# Substitutions in a minibinder against ATP-dependent protease La

The target is ATP-dependent protease La from Acetobacteraceae.

Target sequence: MTETPDLPSAERPRRAPPLTELTLADIPPRVGLFPLSGALLLPGGHLPLLVFEPPYVALLEDALAGRRMIGVIQPLMDPDTDEHPLLYRTGTLGRITEFTEHVDGTFSVTLLGISRFRLIRETPTNQGWREGIIDATPFAADLVEEDPLPINRDLLLSGLKTYLESRDLQASWPLIEDMDDETLLVVLPMLVPFTPVEKQSLLEAMTLDERAGLLLDLLERGME

Starting binder sequence: RRFILFNLSFLALLLDGEAFDVSMDGDYVVVRVTDEDGDETDFRIRVRFDDDPDEEERRRLVRRVRLFVRYIRRVYRRLLRRRR

In silico complex, binder last:
């Protein structure tokens, strides 16, 4: 493996502002896109990805050389059935916070959700990945710490347990029970295997209260 | 040659301290998790290929998925567990 002089490492000077001080002015107006059916990234959430296809490796390398930001967004149709599917209009800007380059040139990466965005339009590239103009203004609250939302934690966890049991799925309950309420409301939408449409609805909920209510509804419907 | 993204994030809920193995079974990648009592649970992820993969492509996929599962385990253990 030869070293690429343009790729930053974790030890290199930062090319983007510190995560704790991001404002709307720090959101790039144009970003490369990962179209990921069934993926959900929420602000404050961590989404690990395995990246091995050449166009996405190229996008990842380009992002690592710059602001370390990539937009995550779902296609409306499975990419396996449509080579260039239309995309939903709401996605999440993720910042690369950790990566490992493997010997074969592929990557394991973690994206931290920064802010949701509206996809305004796609722009052409000659580099094999998709790129879009984004607007995070409708989601400015994603960048501001909010007061904790009281939730019925017992109802949430019992609903989750029943949901998983009905699908013959297991979970580490010590891990789940050690999360605080705010963490649960980010982690459960992302990790529970809801359908792509259900995940999009969870993403598009405008407030945490609305998302919490929808999460409870989805866990209850899955039981039936 | 599709970008193959599996939503393996739910495995983060499952892999606290468990042994695992990755294999292929037909069109599925299978992640088998073994708990402390020796009970096994299989997680089957359907993989769609444009063309029939040869044995080398299958081994590469298994190797990549195994590395990714280790990566998920390490990342989520660090990020989701409270330090005291």

All structures and binding effects described here are computed rather than measured.

## 1. Positions 64 and 65

Changing arginine 64 to tyrosine and valine 65 to leucine, both in the binder's second helix, lowers predicted affinity. Arg64 packs on target Phe52 and forms a salt bridge with Asp104. Tyrosine packs on target Leu50 instead and offers Asp104 only a neutral hydrogen bond, while neither residue at 65 makes steady contact. Binder Arg48 also loses its salt bridge to target Asp80. The starting design remains the incumbent, the best so far.

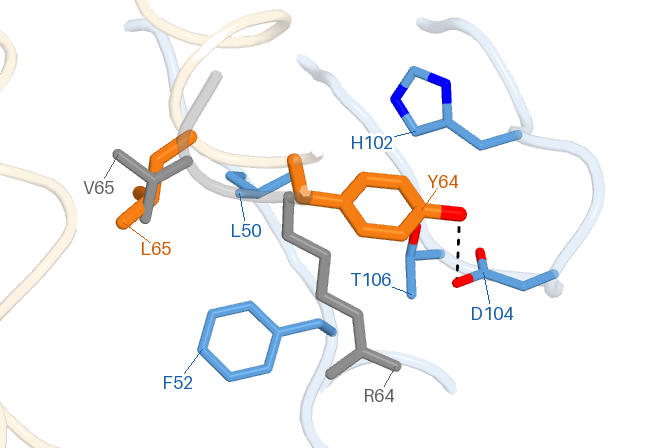
Arginine 64 to tyrosine and valine 65 to leucine, with target Leu50, Phe52 and Asp104; old side chains are gray, new ones orange and target residues blue. Dashes in these pictures mark polar contacts in a single prediction; the text counts only contacts that most of the models share.

## 2. Positions 13 and 71

With leucine 13 to proline and tyrosine 71 to phenylalanine, predicted binding comes out weaker than the incumbent's. Leu13, in the first helix, packs on target Ile176 and Leu191 and shares a backbone hydrogen bond with Ser172; proline keeps none of this. In the second helix, Phe71 lacks the hydroxyl that bonds Tyr71 to target Thr110. The pose shifts, and either loss could be responsible.

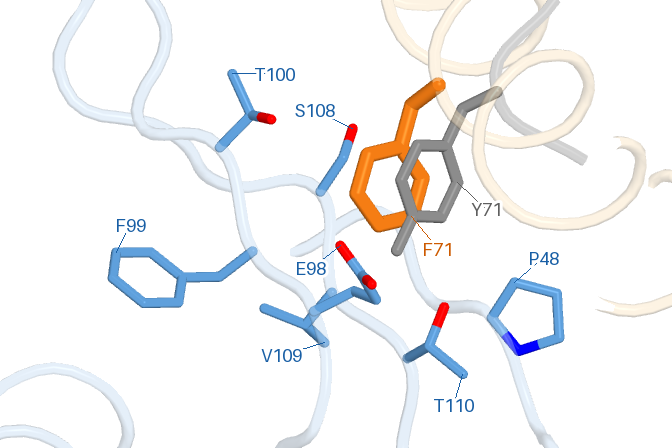
Tyrosine 71 to phenylalanine, with target Pro48, Glu98 and Thr110.

## 3. Positions 2 and 68

The variant carrying arginine 2 to lysine and phenylalanine 68 to aspartate is computed to bind far less well than the incumbent. It yields no reliable bound structure. Loop residue Arg2 only grazes the target, whereas Phe68, in the second helix, rests on target Pro48, Leu49 and Leu50. Placing a charge on that nonpolar patch is the likelier cause.

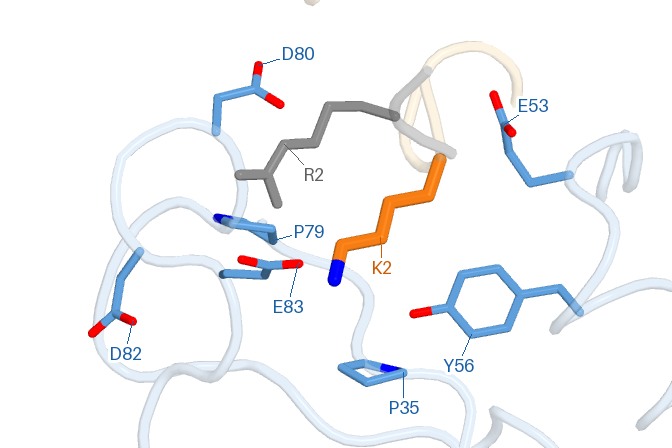
Arginine 2 to lysine, overlaid on the incumbent's pose, with target Glu53, Asp80 and Glu83.

## 4. Positions 75 and 82

Where valine 75 to tyrosine and arginine 82 to lysine are made, modelled affinity slips. Val75, in the second helix, lightly touches target Glu98 and Thr110; tyrosine packs on both and hydrogen bonds to His46. However, Lys82 in the tail gives up arginine's contact with target Asp178, and binder Arg74 loses its salt bridge to Glu98. These losses may outweigh the added packing.

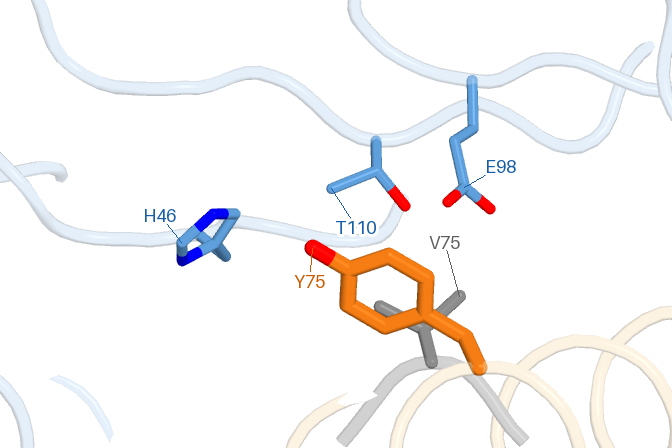
Valine 75 to tyrosine, with target His46, Glu98 and Thr110.

## 5. Positions 10 and 71

Given phenylalanine 10 to isoleucine and tyrosine 71 to tryptophan, the binder is expected to bind worse. In the first helix, Ile10 packs on target Leu191 and Pro193, where phenylalanine only brushes Leu191. Trp71 extends to target Phe99 and Thr100 and still bonds to Thr110, though its bond to the backbone moves from Thr110 to Val109. The contacts do not explain the decline.

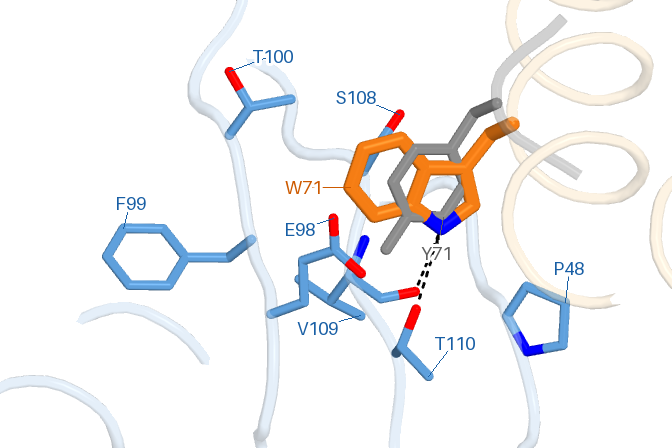
Tyrosine 71 to tryptophan, with target Phe99, Thr100, Val109 and Thr110.

## 6. Positions 4 and 9

Changing isoleucine 4 to asparagine and serine 9 to histidine raises predicted affinity. Ser9, in the first helix, packs only on target Leu191. The larger histidine also reaches Leu47 and Pro48 and hydrogen bonds to the Pro48 backbone. Loop residue 4 goes from grazing target Leu50 to no steady contact. The pose shifts, bringing binder Arg64 onto target Leu50 and binder Val75 onto Pro48. His9 is a plausible contributor, although it is not tested alone. This variant becomes the incumbent.

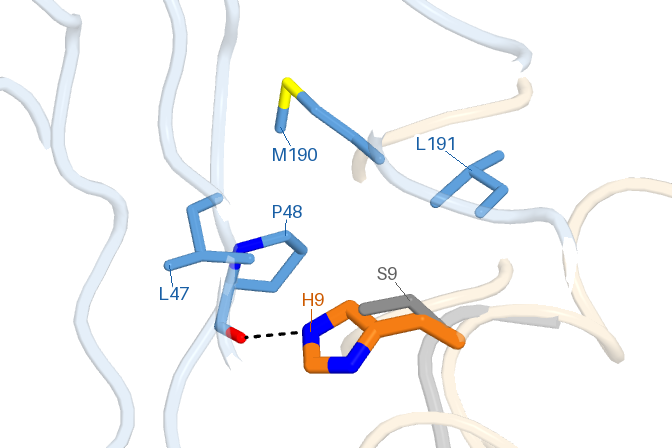
Serine 9 to histidine, with target Leu47, Pro48 and Leu191.

## 7. Positions 6, 13 and 68

With phenylalanine 6 to methionine, leucine 13 to tyrosine and phenylalanine 68 to glutamate, computed binding comes out far weaker. Met6, in the first helix, preserves packing on target Gly38 and Ala39. Tyr13 reaches target Met179 and Val187 but cedes its Ser172 backbone bond to binder Leu14. Glu68 bonds to the target Leu50 backbone but leaves Pro48 and Leu49. An acid at 68 again accompanies a large decline, suggesting that this patch tolerates negative charge poorly.

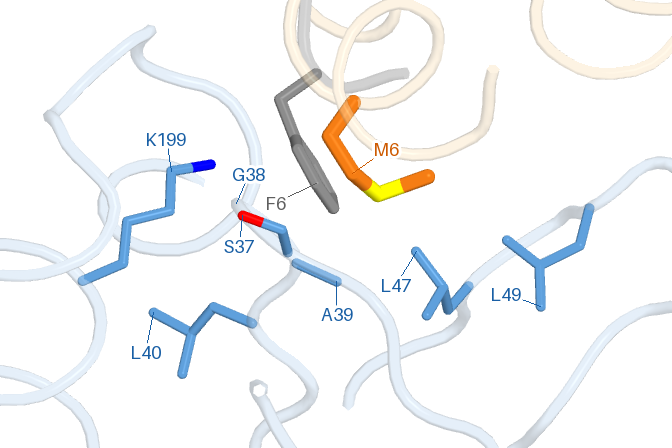
Phenylalanine 6 to methionine, with target Gly38 and Ala39.

## 8. Positions 10 and 41

Set against the incumbent, the variant with phenylalanine 10 to tyrosine and threonine 41 to tyrosine is predicted to be superior. Tyr10 retains ring packing on target Leu169 and Pro193, gives up Leu164, and adds a hydrogen bond to the Gln170 backbone. On the binder's third strand, Tyr41 packs on Gln170, which threonine hardly reaches. Both changes engage the same target loop and may share the benefit. Both are carried forward.

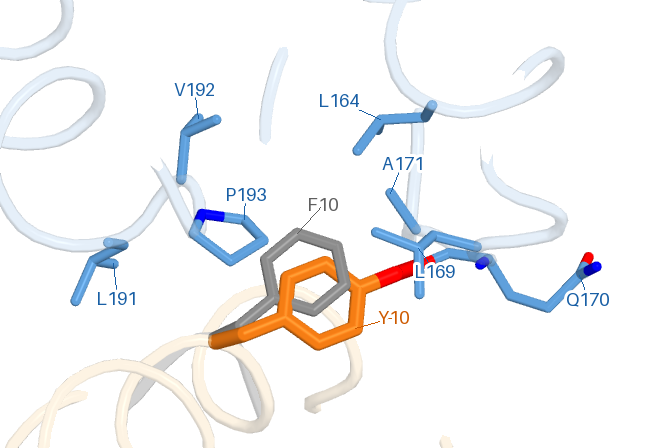
Phenylalanine 10 to tyrosine, with target Leu169, Gln170 and Pro193.

## 9. Positions 48, 68 and 74

Where arginine 48 to serine, phenylalanine 68 to tyrosine and arginine 74 to lysine are made, modelled affinity climbs. Tyr68 stays on target Leu49 and Leu50 and now hydrogen bonds to the Pro48 backbone, adding a polar link without a charge. Neither replaced arginine has a steady contact in the incumbent; binder Ser48, in a loop, just touches target Asp80, and Lys74, in the second helix, stays free. Binder Tyr10 also gains a backbone bond with target Leu191. The contacts point toward Tyr68 without isolating it, and all three substitutions enter the incumbent.

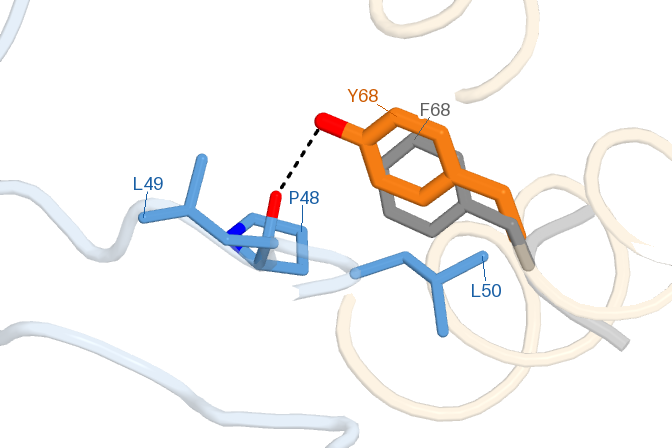
Phenylalanine 68 to tyrosine, with target Pro48, Leu49 and Leu50.

## 10. Positions 14, 72 and 80

Given leucine 14 to isoleucine, isoleucine 72 to asparagine and leucine 80 to lysine, the binder is expected to bind far worse. Loop residue Ile14 keeps target Gln170 but loses Ala171. In the second helix, Asn72 still lies on target Pro48, and Lys80 trades Met179 for Leu175. Both put polar groups against nonpolar surface, which is probably costly. Binder Tyr10 also loses its backbone bond with target Leu191.

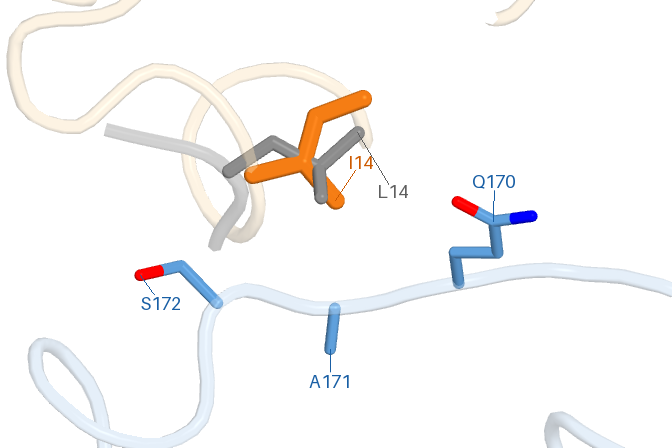
Leucine 14 to isoleucine, with target Gln170 and Ala171.

## 11. Positions 13 and 74

Changing leucine 13 to isoleucine and lysine 74 to arginine lowers predicted affinity. Ile13 retains leucine's target partners, and Arg74 gains a salt bridge to target Glu98. Nearby, however, binder Tyr10, Ala12 and Leu14 lose packing on target Gln170, Leu191 and Ala171, respectively. Isoleucine's branch close to the backbone may disturb how the first helix sits.

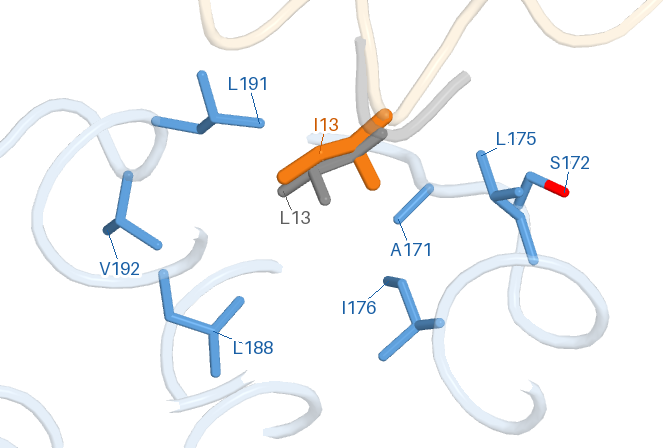
Leucine 13 to isoleucine, with target Ser172, Ile176 and Leu191.

## 12. Positions 10 and 67

With tyrosine 10 to glutamine and leucine 67 to arginine, computed binding comes out weaker. Arg67, in the second helix, keeps leucine's packing on target Leu50 and His102 and adds a salt bridge to Asp104 and a hydrogen bond to Thr106. Gln10 retains only target Pro193, losing Leu169 and the bonds to Gln170 and Leu191. Arginine's gains apparently fail to offset the missing tyrosine.

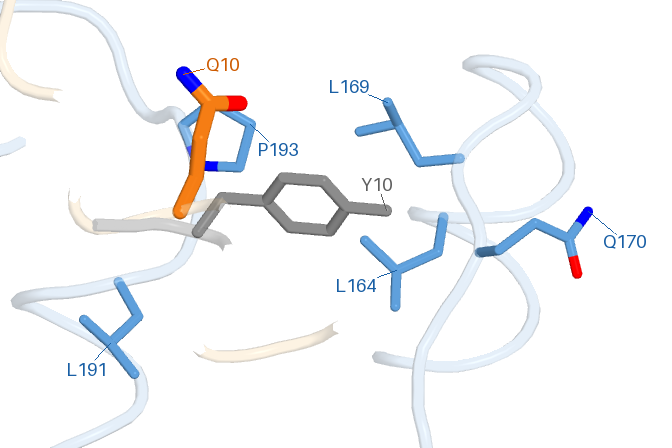
Tyrosine 10 to glutamine, with target Leu169, Gln170, Leu191 and Pro193.

## 13. Positions 10 and 80

Set against the incumbent, the variant with tyrosine 10 to glutamine and leucine 80 to phenylalanine is predicted to be far inferior. Gln10 again loses tyrosine's hydrogen bonds, this time touching only target Leu169. Phe80 adds target Leu175 and Val187 to leucine's Met179 contact. The steeper decline suggests that Phe80 is a less favorable companion to Gln10 than Arg67 is, despite its broader packing.

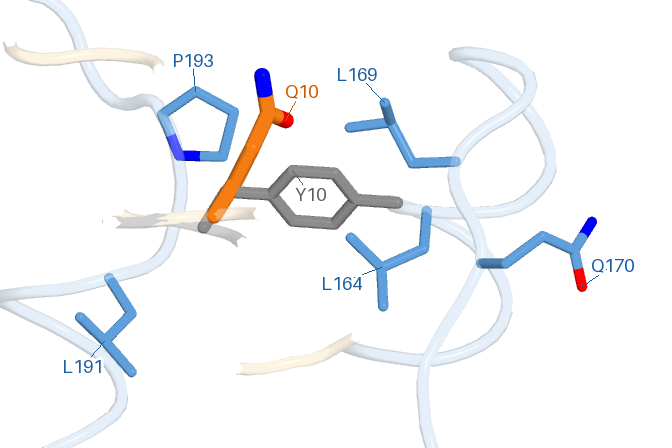
Tyrosine 10 to glutamine, with target Leu164, Leu169 and Pro193.

## 14. Positions 2, 64 and 67

Where arginine 2 to histidine, arginine 64 to tryptophan and leucine 67 to tyrosine are made, modelled affinity falls. His2 gains a hydrogen bond to target Asp80, and Tyr67 gains bonds to His102 and Ser108. Trp64, however, leaves target Phe52 and only skims Leu50, so the rigid ring seems a poor stand-in for arginine's flexible chain. Binder Asp16 and Tyr68 also lose their bonds to target Ser172 and Pro48.

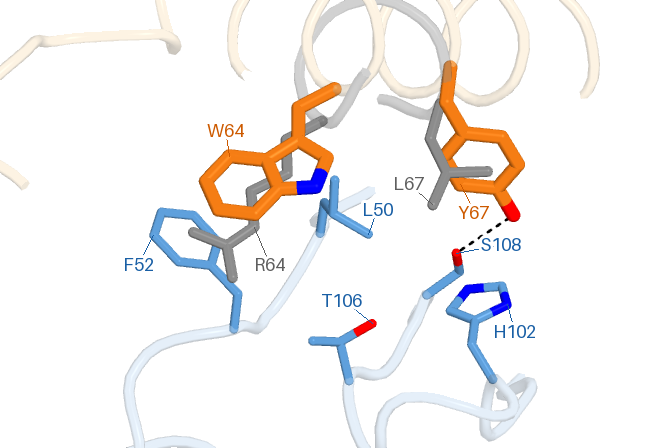
Leucine 67 to tyrosine and arginine 64 to tryptophan, with target Leu50, Phe52, His102 and Ser108.

## 15. Positions 16 and 75

Given aspartate 16 to lysine and valine 75 to histidine, the binder is expected to bind far worse. In the incumbent, loop residue Asp16 hydrogen bonds to target Ser172 and Val75 packs on Pro48. No dependable complex emerges for the variant, so the charge reversal at 16 cannot be separated from the added bulk at 75.

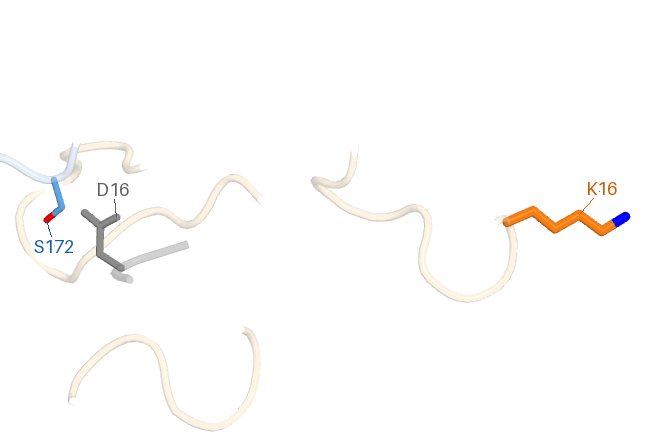
Aspartate 16 to lysine, overlaid on the incumbent's pose, with target Ser172.

## 16. Positions 7, 14 and 64

Changing asparagine 7 to valine, leucine 14 to phenylalanine and arginine 64 to proline lowers predicted affinity. Val7, in the first helix, loosens asparagine's contact with target Pro193, while Phe14 keeps Gln170 and Ala171. Pro64 may strain the second helix and has little contact with target Leu50. Like tyrosine and tryptophan at this position, it loses Phe52.

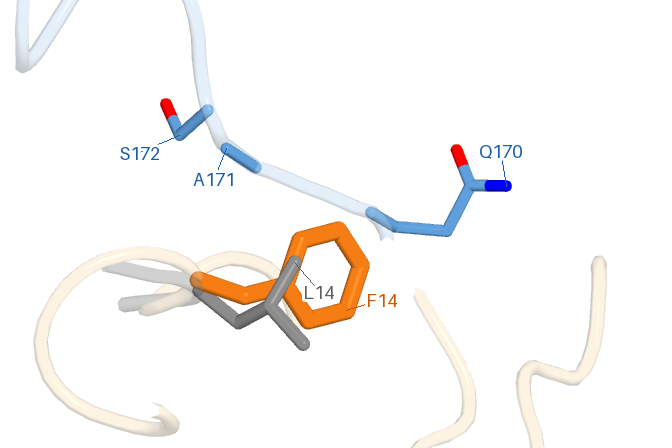
Leucine 14 to phenylalanine, with target Gln170 and Ala171.

## 17. Positions 9 and 12

With histidine 9 to methionine and alanine 12 to isoleucine, computed binding comes out about equal to the incumbent's. Met9 loses the bond to the target Pro48 backbone but keeps packing on Leu47 and Pro48 and adds Leu191. Its helix neighbor Ile12 rests on Leu191, as alanine does. Other contacts shift both ways, and nonpolar packing may compensate for the lost bond. The incumbent is retained.

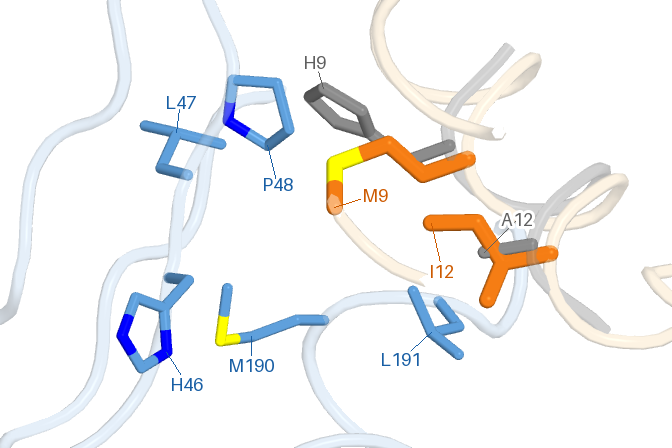
Histidine 9 to methionine and alanine 12 to isoleucine, with target Leu47, Pro48 and Leu191.

## Final design and target preferences

Variant 9 is the best overall, with a confidently modelled interface and predicted binding far stronger than the starting design's. It carries Asn4, His9, Tyr10, Tyr41, Ser48, Tyr68 and Lys74.

Final binder sequence: RRFNLFNLHYLALLLDGEAFDVSMDGDYVVVRVTDEDGDEYDFRIRVSFDDDPDEEERRRLVRRVRLYVRYIRKVYRRLLRRRR

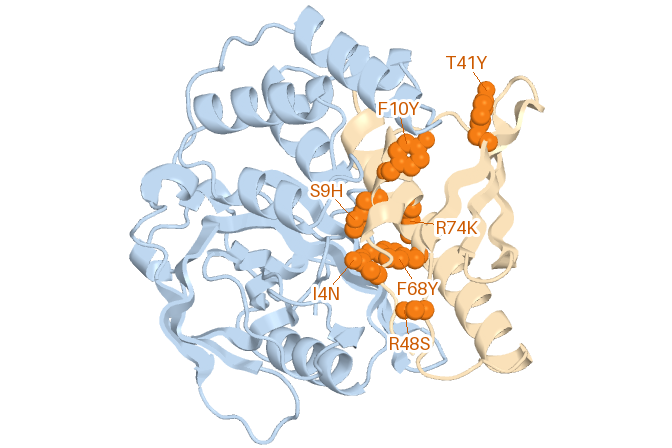
The final complex, with the target pale blue, the binder pale orange and side chains that differ from the start as orange spheres.

The predictions favor side chains that combine packing with a hydrogen bond to the target's backbone, although every substitution is assessed alongside others. In the binder's first helix, this means tyrosine at 10 against target Leu169, Gln170 and Pro193. Position 9 suits a side chain that reaches target Leu47 and Pro48, either histidine or, alongside Ile12, methionine. Leucine is preferred at 13, against target Ile176 and Leu191. Beyond that helix, binder Leu14, Asp16 and Tyr41 hold the target loop from Gln170 to Ser172.

In the second helix, the favored residues are tyrosine at 68 on target Pro48 to Leu50, tyrosine at 71 bonded to Thr110, and arginine at 64 across Leu50 and Phe52. Aliphatic side chains suit 72 and 75, on target Pro48, and 80, on Met179.

The predictions disfavor variants with an acid at 68, glutamine at 10, proline at 13 or 64, a larger ring at 75, or polar groups at 72 and 80. Added salt bridges or wider packing do not rescue predicted binding when established contacts are lost.